# Editing a nanobody against a bacterial HMA domain-containing protein

Target, a bacterial HMA domain-containing protein: MQKNIYNLNNLTCEACIKLSKIKLSKIPGVHKVEIDSDGKTEVYAERIVPKEEVQEALSDTDYQVK

Starting nanobody (both chains numbered sequentially): EVQLVESGGGLVQAGGSLRLSCAASGFTSSDYIGYWYRQAPGKEREWVAAISSKGRAYYADSVKGRFTISRDNSKNTVYLQMNSLKPEDTAVYYCNVREVLLTGDIRPYWGQGTQVTVSS

This is the structural model for those sequences.
């Protein structure tokens, strides 16, 4: 179990957070995703999830991984 | 009701091959992530491979280059092709499928496991 921490920009609404959670939960190996109102994102997974995979999962959105 | 049934386990000599199957029933779509795990005697269950709903595969380092995960969405079946088997691959192999809910929460389903024994 690996805890991966990221910060997402442009999460301006509750629906945006929920959509991001759904998209990140579909990354293979991911067990749980938590996103707070400030964009702090915790991804619990079987493997290290590179920042690039997180950004790719959100590539059809305006949300940015820092 | 969702059910996962593994098959294809057995006894094989080192260097040999086996193909595991996991038939999933009760799903209304193929929008789930398929997984294989294994548990050797006296060890904790470990992740082996994952495959996205679109077919992109991921592997634990210990099996890269030897194992191949695949899926046939028309049959709701996930496969694990195991080549170049070693005695340390001996374990009960479990199919796991994860469904992402509209809330973003993840719902897992597990099979009962199939024994793989690799003799030297």
């Amino acid at each position: 179990m690996q805890k991966n921490i990221y910060n997402l920009n442009n999460l301006t609404c509750e629906a945006c957070i929920k959509l991001s959670k759904i998209k990140l939960s579909k990354i293979p190996g991911v067990h749980k995703v938590e996103i707070d109102s400030d964009g702090k994102t915790e991804v619990y997974a079987e493997r290290i999830v590179p920042k690039e995979e997180v950004q790719e999962a959100l590539s059809d959105t305006d949300y940015q991984v820092k | 009701e969702v059910q996962l049934v593994e098959s294809g386990g057995g006894l094989v000599q080192a260097g040999g091959s086996l193909r595991l199957s996991c038939a999933a029933s009760g799903f209304t779509s193929s929008d789930y992530i398929g997984y294989w795990y294994r548990q050797a005697p006296g060890k904790e269950r470990e992740w082996v491979a994952a495959i996205s709903s679109k077919g992109r595969a991921y592997y634990a380092d210990s099996v890269k280059g030897r194992f191949t995960i695949s899926r046939d969405n028309s049959k709701n079946t996930v496969y694990l092709q195991m080549n170049s088997l070693k005695p340390e691959d001996t374990a009960v192999y479990y199919c796991n499928v994860r469904e992402v809910l509209l809330t973003g929460d993840i719902r897992p389903y597990w099979g009962q496991g199939t024994q793989v024994t690799v003799s030297s």

All structures and outcomes here were computed by a model, and none has been tested experimentally.

## R56K and T103S

In the nanobody's CDR2, R56 formed a salt bridge with target E56, while T103 in CDR3 grazed target K18, K21 and I22. Predicted affinity was essentially unchanged, and the starting design remained the current lead. Lysine kept no steady contact and serine still brushed target K18 and K21, suggesting that the bridge contributed little.

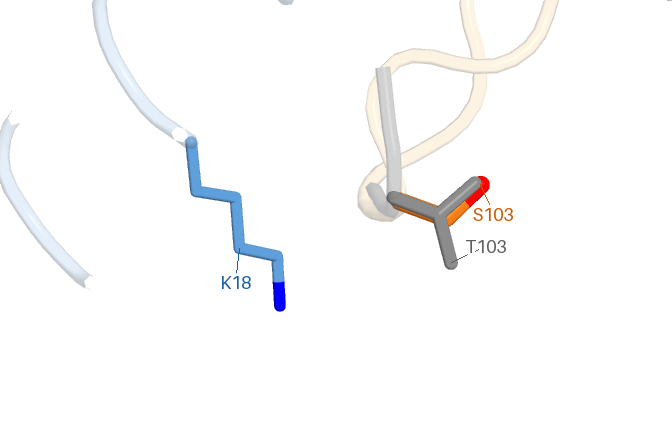
T103S beside target K18, with the old side chain gray, the new one orange and target residues blue. The close-ups each come from a single predicted structure, whose polar contacts are dashed; the text follows the consensus of the predictions, so the two can differ.

## V100I and L102I

In CDR3, V100 packed against target I22, S25 and K26, and L102 skimmed target K18 and I22. Predicted affinity decreased. The mutant had no reliable pose; crowding at position 100 was possible, but contacts could not establish it.

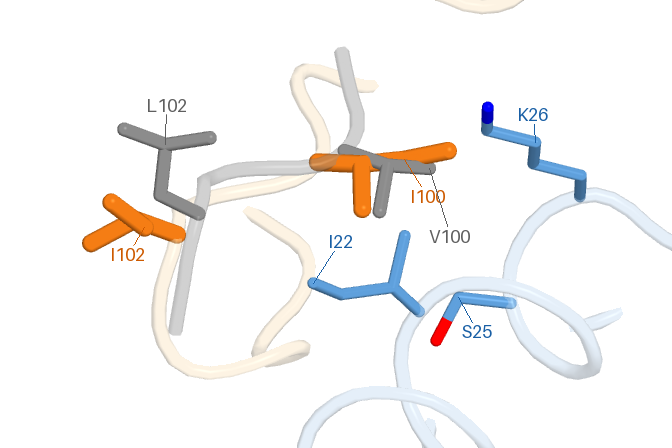
V100I and L102I with target I22, S25 and K26.

## I33V and Y58F

I33 in CDR1 rested on target K26 and P28, and Y58 in CDR2 on target P28 and R47. Together the edits increased predicted affinity, and this mutant became the current lead. Valine touched only P28, phenylalanine kept both of tyrosine's partners, and the nanobody's R56 lost its salt bridge. Trimming a methyl and a hydroxyl may have improved the fit around the proline, though neither edit was tested alone.

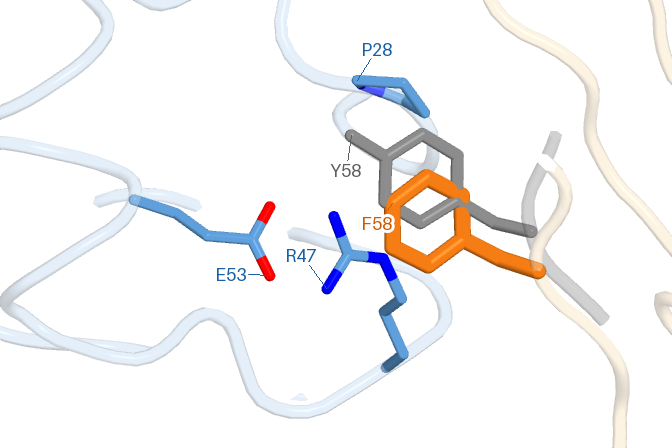
Y58F with target P28, R47 and E53.

## L102I and T103S

These CDR3 neighbors lay lightly against the target, L102 near K18 and I22, and T103 near K18 and K21. Predicted affinity held steady, as did the current lead. The same faint contacts persisted, consistent with a tolerant edge of the interface.

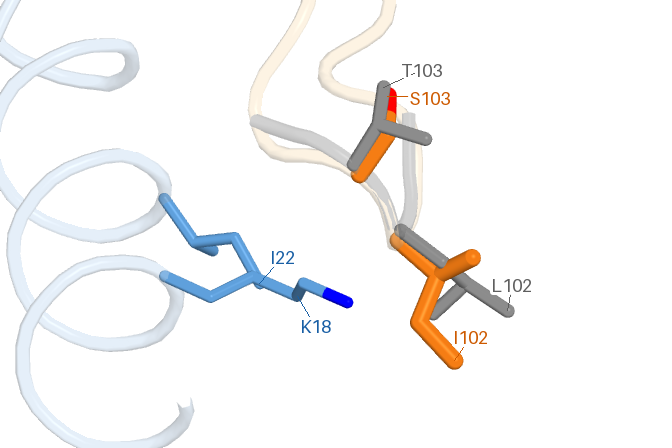
L102I and T103S with target K18 and I22.

## S52D and L101I

S52 in CDR2 just reached target P28, and L101 in CDR3 just reached target I22. The pair decreased predicted affinity. Isoleucine remained peripheral, whereas aspartate packed on P28. Placing a charge against a nonpolar ring may have been costly, but the edits were not separated.

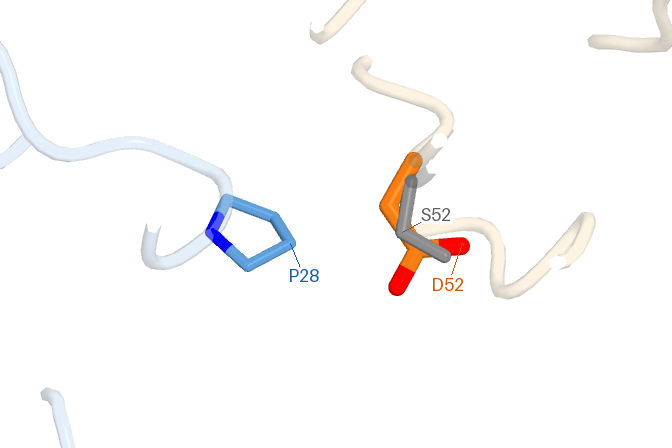
S52D beside target P28.

## E99T

E99 in CDR3 had no lasting contact with the target. Predicted affinity increased with this single edit, which was carried into the current lead. Threonine made no steady contact either, but the nanobody's R56 regained its bridge to target E56 and its F58 packed on target E53. The benefit was presumably indirect, perhaps through loop shape or the removal of a negative charge.

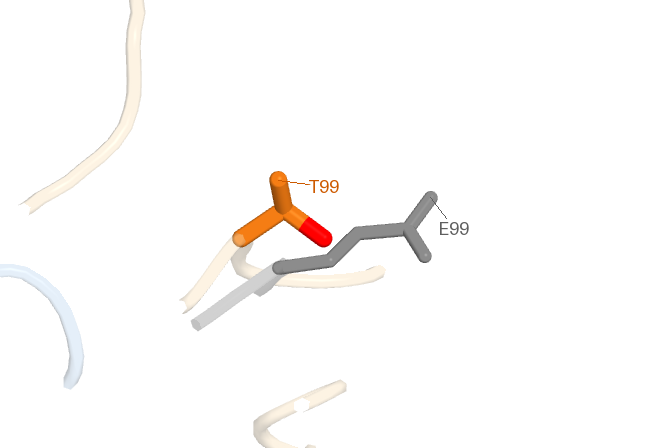
E99T, with no target residue close enough to draw.

## R98Q and G104D

In CDR3, R98 formed a salt bridge with target E46 and hydrogen bonds to target H31 and the V30 backbone. The backbone of G104 hydrogen-bonded to target S25. Predicted affinity decreased for this mutant.

Glutamine kept only the H31 bond, and aspartate packed on target K21 instead of bonding to S25. The nanobody's Y35 and Y37 gained contacts with H31, but its D105 lost a salt bridge to K21 and its I106 left V30. Either edit could have been responsible; a side chain at 104 may have displaced the loop.

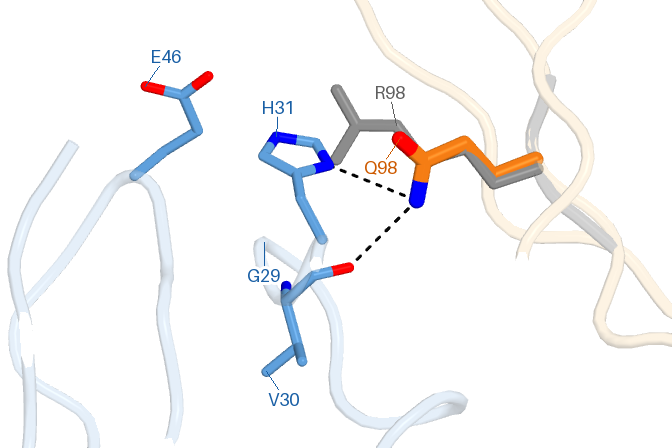
R98Q with target G29, V30, H31 and E46.

## D31Q and R56Y

Both nanobody residues formed salt bridges, D31 in CDR1 with target K26 and R56 with target E56. Replacing them decreased predicted affinity. Neither new side chain held a contact, and the nanobody's F58 left target E53. Since the R56 bridge had seemed dispensable earlier, losing D31 was a plausible cause, although tyrosine may have imposed its own cost.

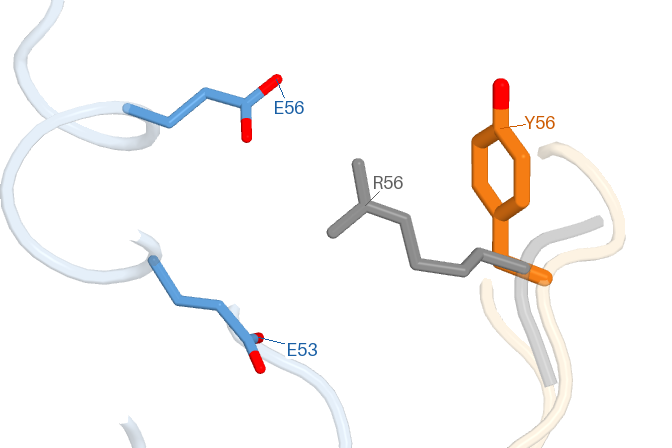
R56Y with target E53 and E56.

## Y35N and R98T

Y35 in CDR1 packed on target G29 and hydrogen-bonded to its backbone, while R98 engaged target V30, H31 and E46. Predicted affinity increased, making this mutant the current lead.

Asparagine only grazed G29, and threonine had no steady partner. Elsewhere on the nanobody, framework Y37 gained a hydrogen bond to target H31 and A50 packed on target P28. Shortening two large side chains may have let the surfaces settle together, outweighing the lost bonds. The individual contributions remained unknown.

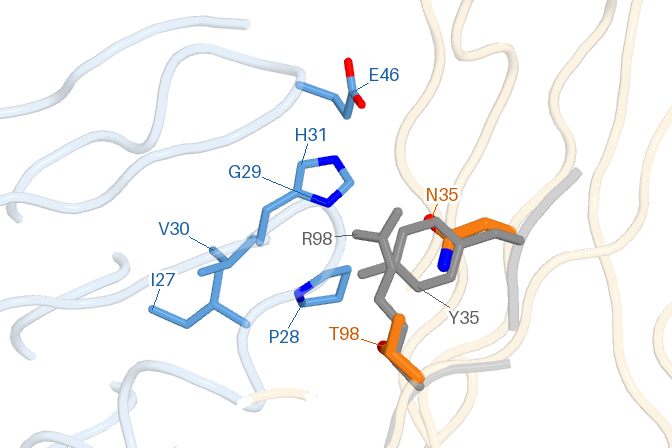
Y35N and R98T with target I27, P28, G29, V30, H31 and E46.

## G104N

The nanobody's G104 bonded through its backbone to target S25. A large decrease in predicted affinity followed the edit. Asparagine instead bonded to the target's K18 backbone and packed on K21 and I22, while the nanobody's D105 lost its bridge to K21. The G104D mutant had lost the same two interactions, suggesting that this turn needed glycine's small size or backbone freedom.

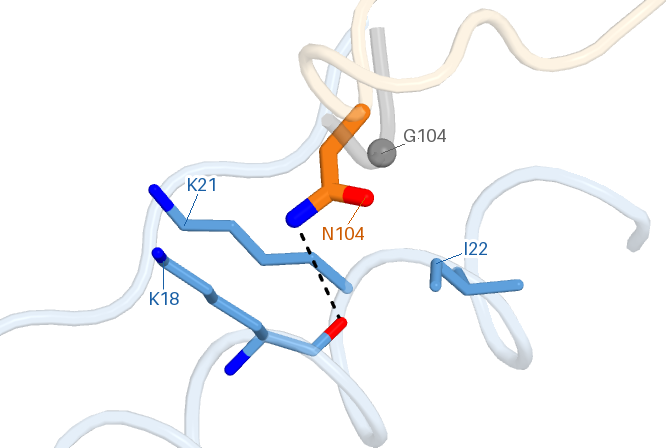
G104N with target K18, K21 and I22.

## F58D

The nanobody's F58 lay against target P28, R47 and E53. Predicted affinity decreased sharply. The model found no dependable pose, probably because aspartate removed a broad packing surface and brought negative charge toward E53.

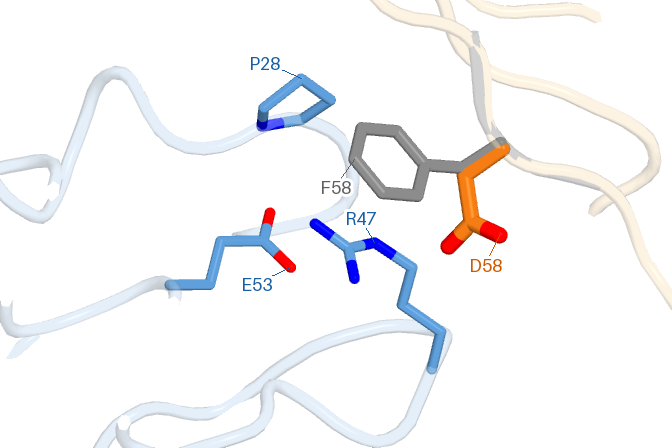
F58D laid onto the earlier design's pose, with target P28, R47 and E53.

## S52Y

In the current lead, S52 packed on target P28. Tyrosine there greatly decreased predicted affinity. It hydrogen-bonded to target E53 and packed on E53, E56 and A57, but the pose shifted, and the nanobody's Y37 lost its hold on target H31 and E46. The ring seemingly found room only at the expense of established contacts.

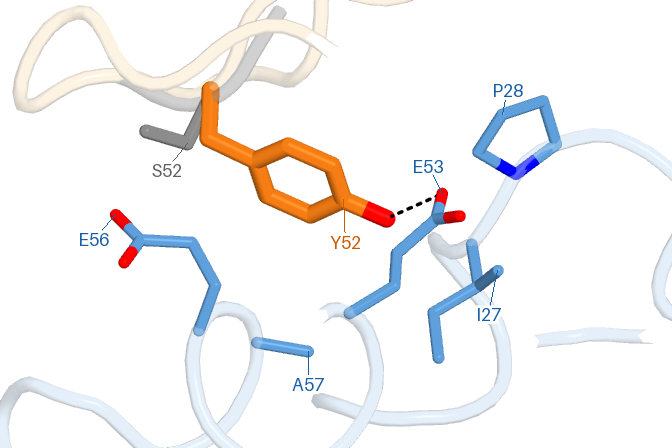
S52Y with target I27, P28, E53, E56 and A57, the old binder laid onto the new pose.

## N35V

The nanobody's N35 made only glancing contact with target G29. Predicted affinity decreased steeply. No reliable pose emerged, and so faint a contact did not explain the loss. Tyrosine and asparagine both offered a polar group that valine lacked, and valine's branching may also have fitted poorly.

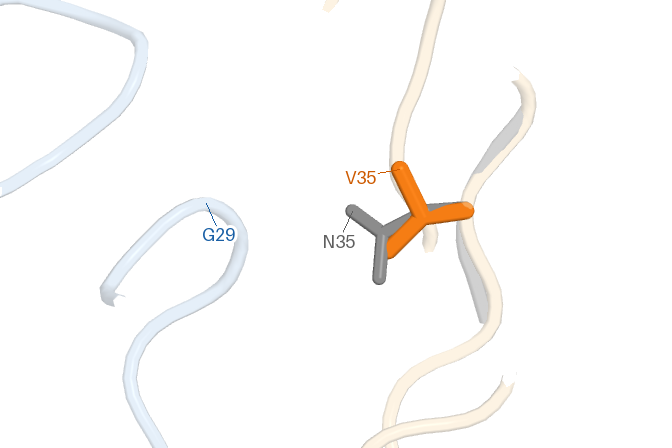
N35V laid onto the earlier design's pose, beside target G29.

## F58E and D105E

F58 covered target P28, R47 and E53, and D105 in CDR3 paired with target K21. This mutant showed a large decrease in predicted affinity.

E58 still packed on P28 and R47 and formed a salt bridge with R47, but sat near the like charge of E53. E105 had no steady contact. The nanobody's R56 also approached the positive R47, and its V33 moved from P28 to target K26. Repulsion and the lost K21 bridge could both have contributed.

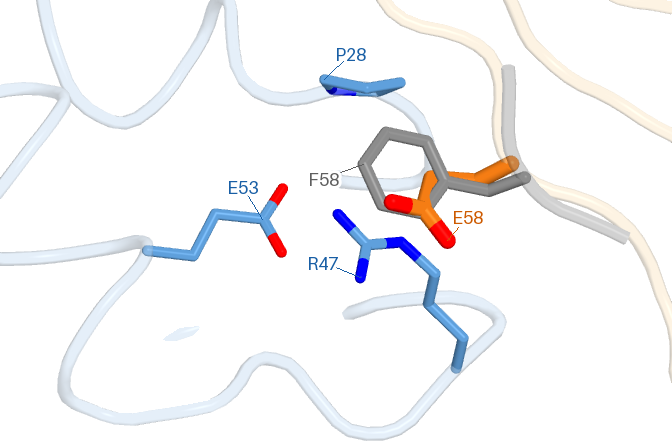
F58E with target P28, R47 and E53.

## V33P and F58Y

The nanobody's V33 and F58 both packed on target P28, with F58 also reaching R47 and E53. Predicted affinity decreased substantially. Proline touched target K26 and P28, and tyrosine hydrogen-bonded to E53. However, the nanobody's D31 and V100 lost their contacts with K26, and its Y37 lost the bond to target H31. Proline may have distorted CDR1, though its effect was not isolated.

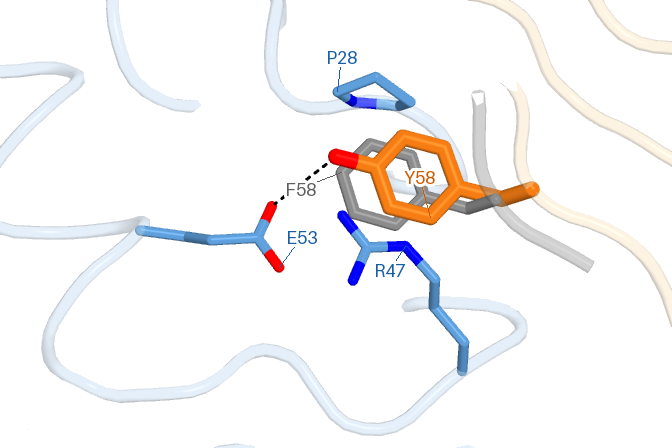
F58Y with target P28, R47 and E53.

## I51F

I51 in CDR2 scarcely reached target P28. The edit produced a large decrease in predicted affinity. Phenylalanine had no steady target contact, so the interface offered little explanation. This position usually faces a nanobody's core, where a larger ring could have disturbed CDR2.

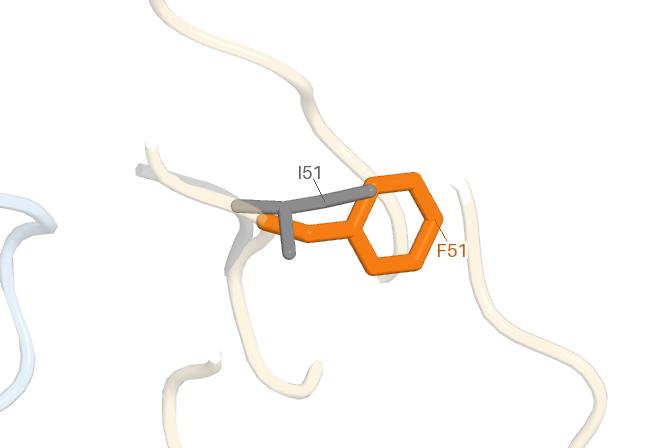
I51F, with no target residue close enough to draw.

## L102V

The nanobody's L102 brushed target K18 and I22. Predicted affinity stayed about level, and the current lead was kept. V102 made a backbone hydrogen bond to K18 without evident benefit, again suggesting that this position tolerated similar aliphatic residues.

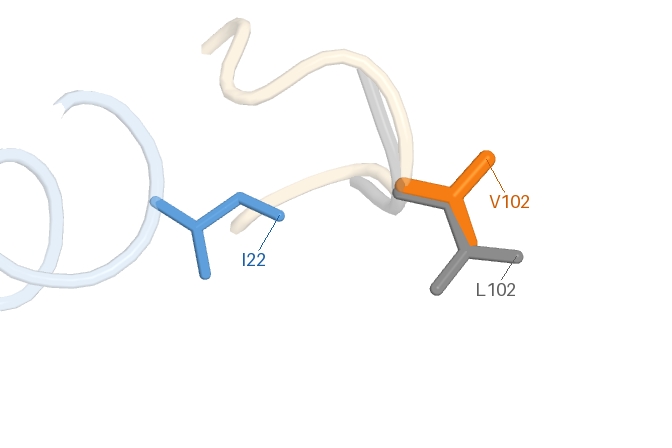
L102V beside target I22.

## V33I and F58Y

These edits restored the nanobody's starting residues where V33 touched target P28 and F58 touched target P28, R47 and E53. Predicted affinity decreased. Isoleucine added packing on target K26, and tyrosine added a hydrogen bond to E53, so lost contacts were not the explanation. The valine and phenylalanine pair had now prevailed in two backgrounds, perhaps through a closer fit or by avoiding the cost of stripping water from a hydroxyl.

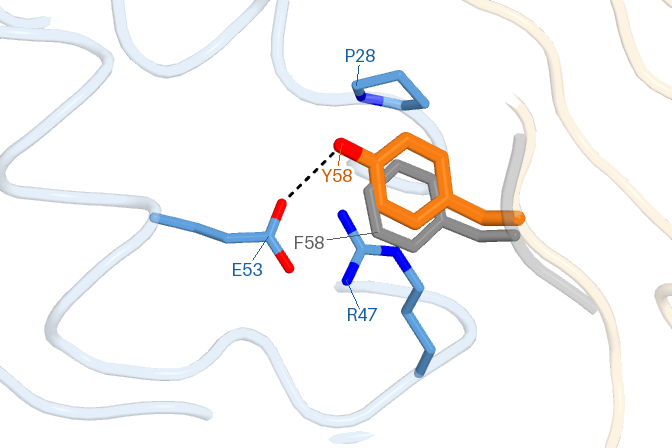
F58Y with target P28, R47 and E53.

## What the target wants from a binder

The best design carried I33V, Y35N, Y58F, R98T and E99T. Its interface was modelled with confidence, and its predicted affinity was far above that of the start.

Final nanobody: EVQLVESGGGLVQAGGSLRLSCAASGFTSSDYVGNWYRQAPGKEREWVAAISSKGRAFYADSVKGRFTISRDNSKNTVYLQMNSLKPEDTAVYYCNVTTVLLTGDIRPYWGQGTQVTVSS

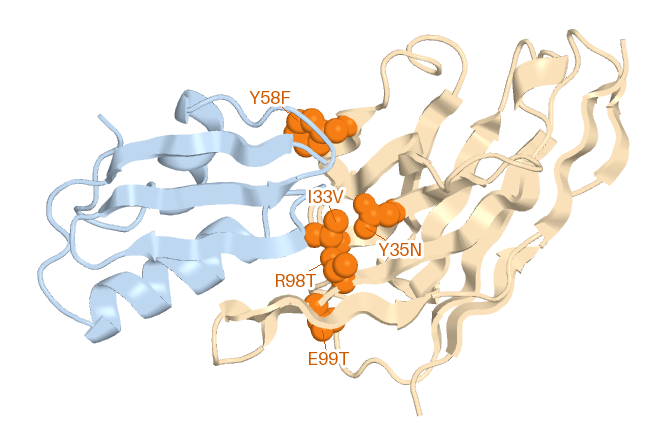
The final complex, with the target pale blue, the binder pale orange and side chains that differ from the start as orange spheres.

The predictions favored compact, uncharged side chains around target P28, supplied by the binder's V33, A50 and S52, together with a plain aromatic ring at 58 spanning target P28, R47 and E53. In the framework, Y37 hydrogen-bonded to target H31 and E46, and W47 packed on target E46 and R47; neither was edited. The binder's N35 and T98 were favored as a pair, and threonine was preferred to glutamate at 99.

Along the target's helix, the favored binder kept valine at 100, glycine at 104 for the backbone bond to target S25, and I106 against target S25, V30 and H31. Its aspartates at 31 and 105 met target K26 and K21. The bridge from binder R56 to target E56 seemed less important, and binder positions 102 and 103 accepted conservative edits.

The predictions argued against acidic residues at binder position 58, bulky rings at 51 or 52, valine at 35 and a side chain at 104. Several mutants gained a hydrogen bond or salt bridge yet lost predicted affinity, so a new contact was best judged by what it displaced.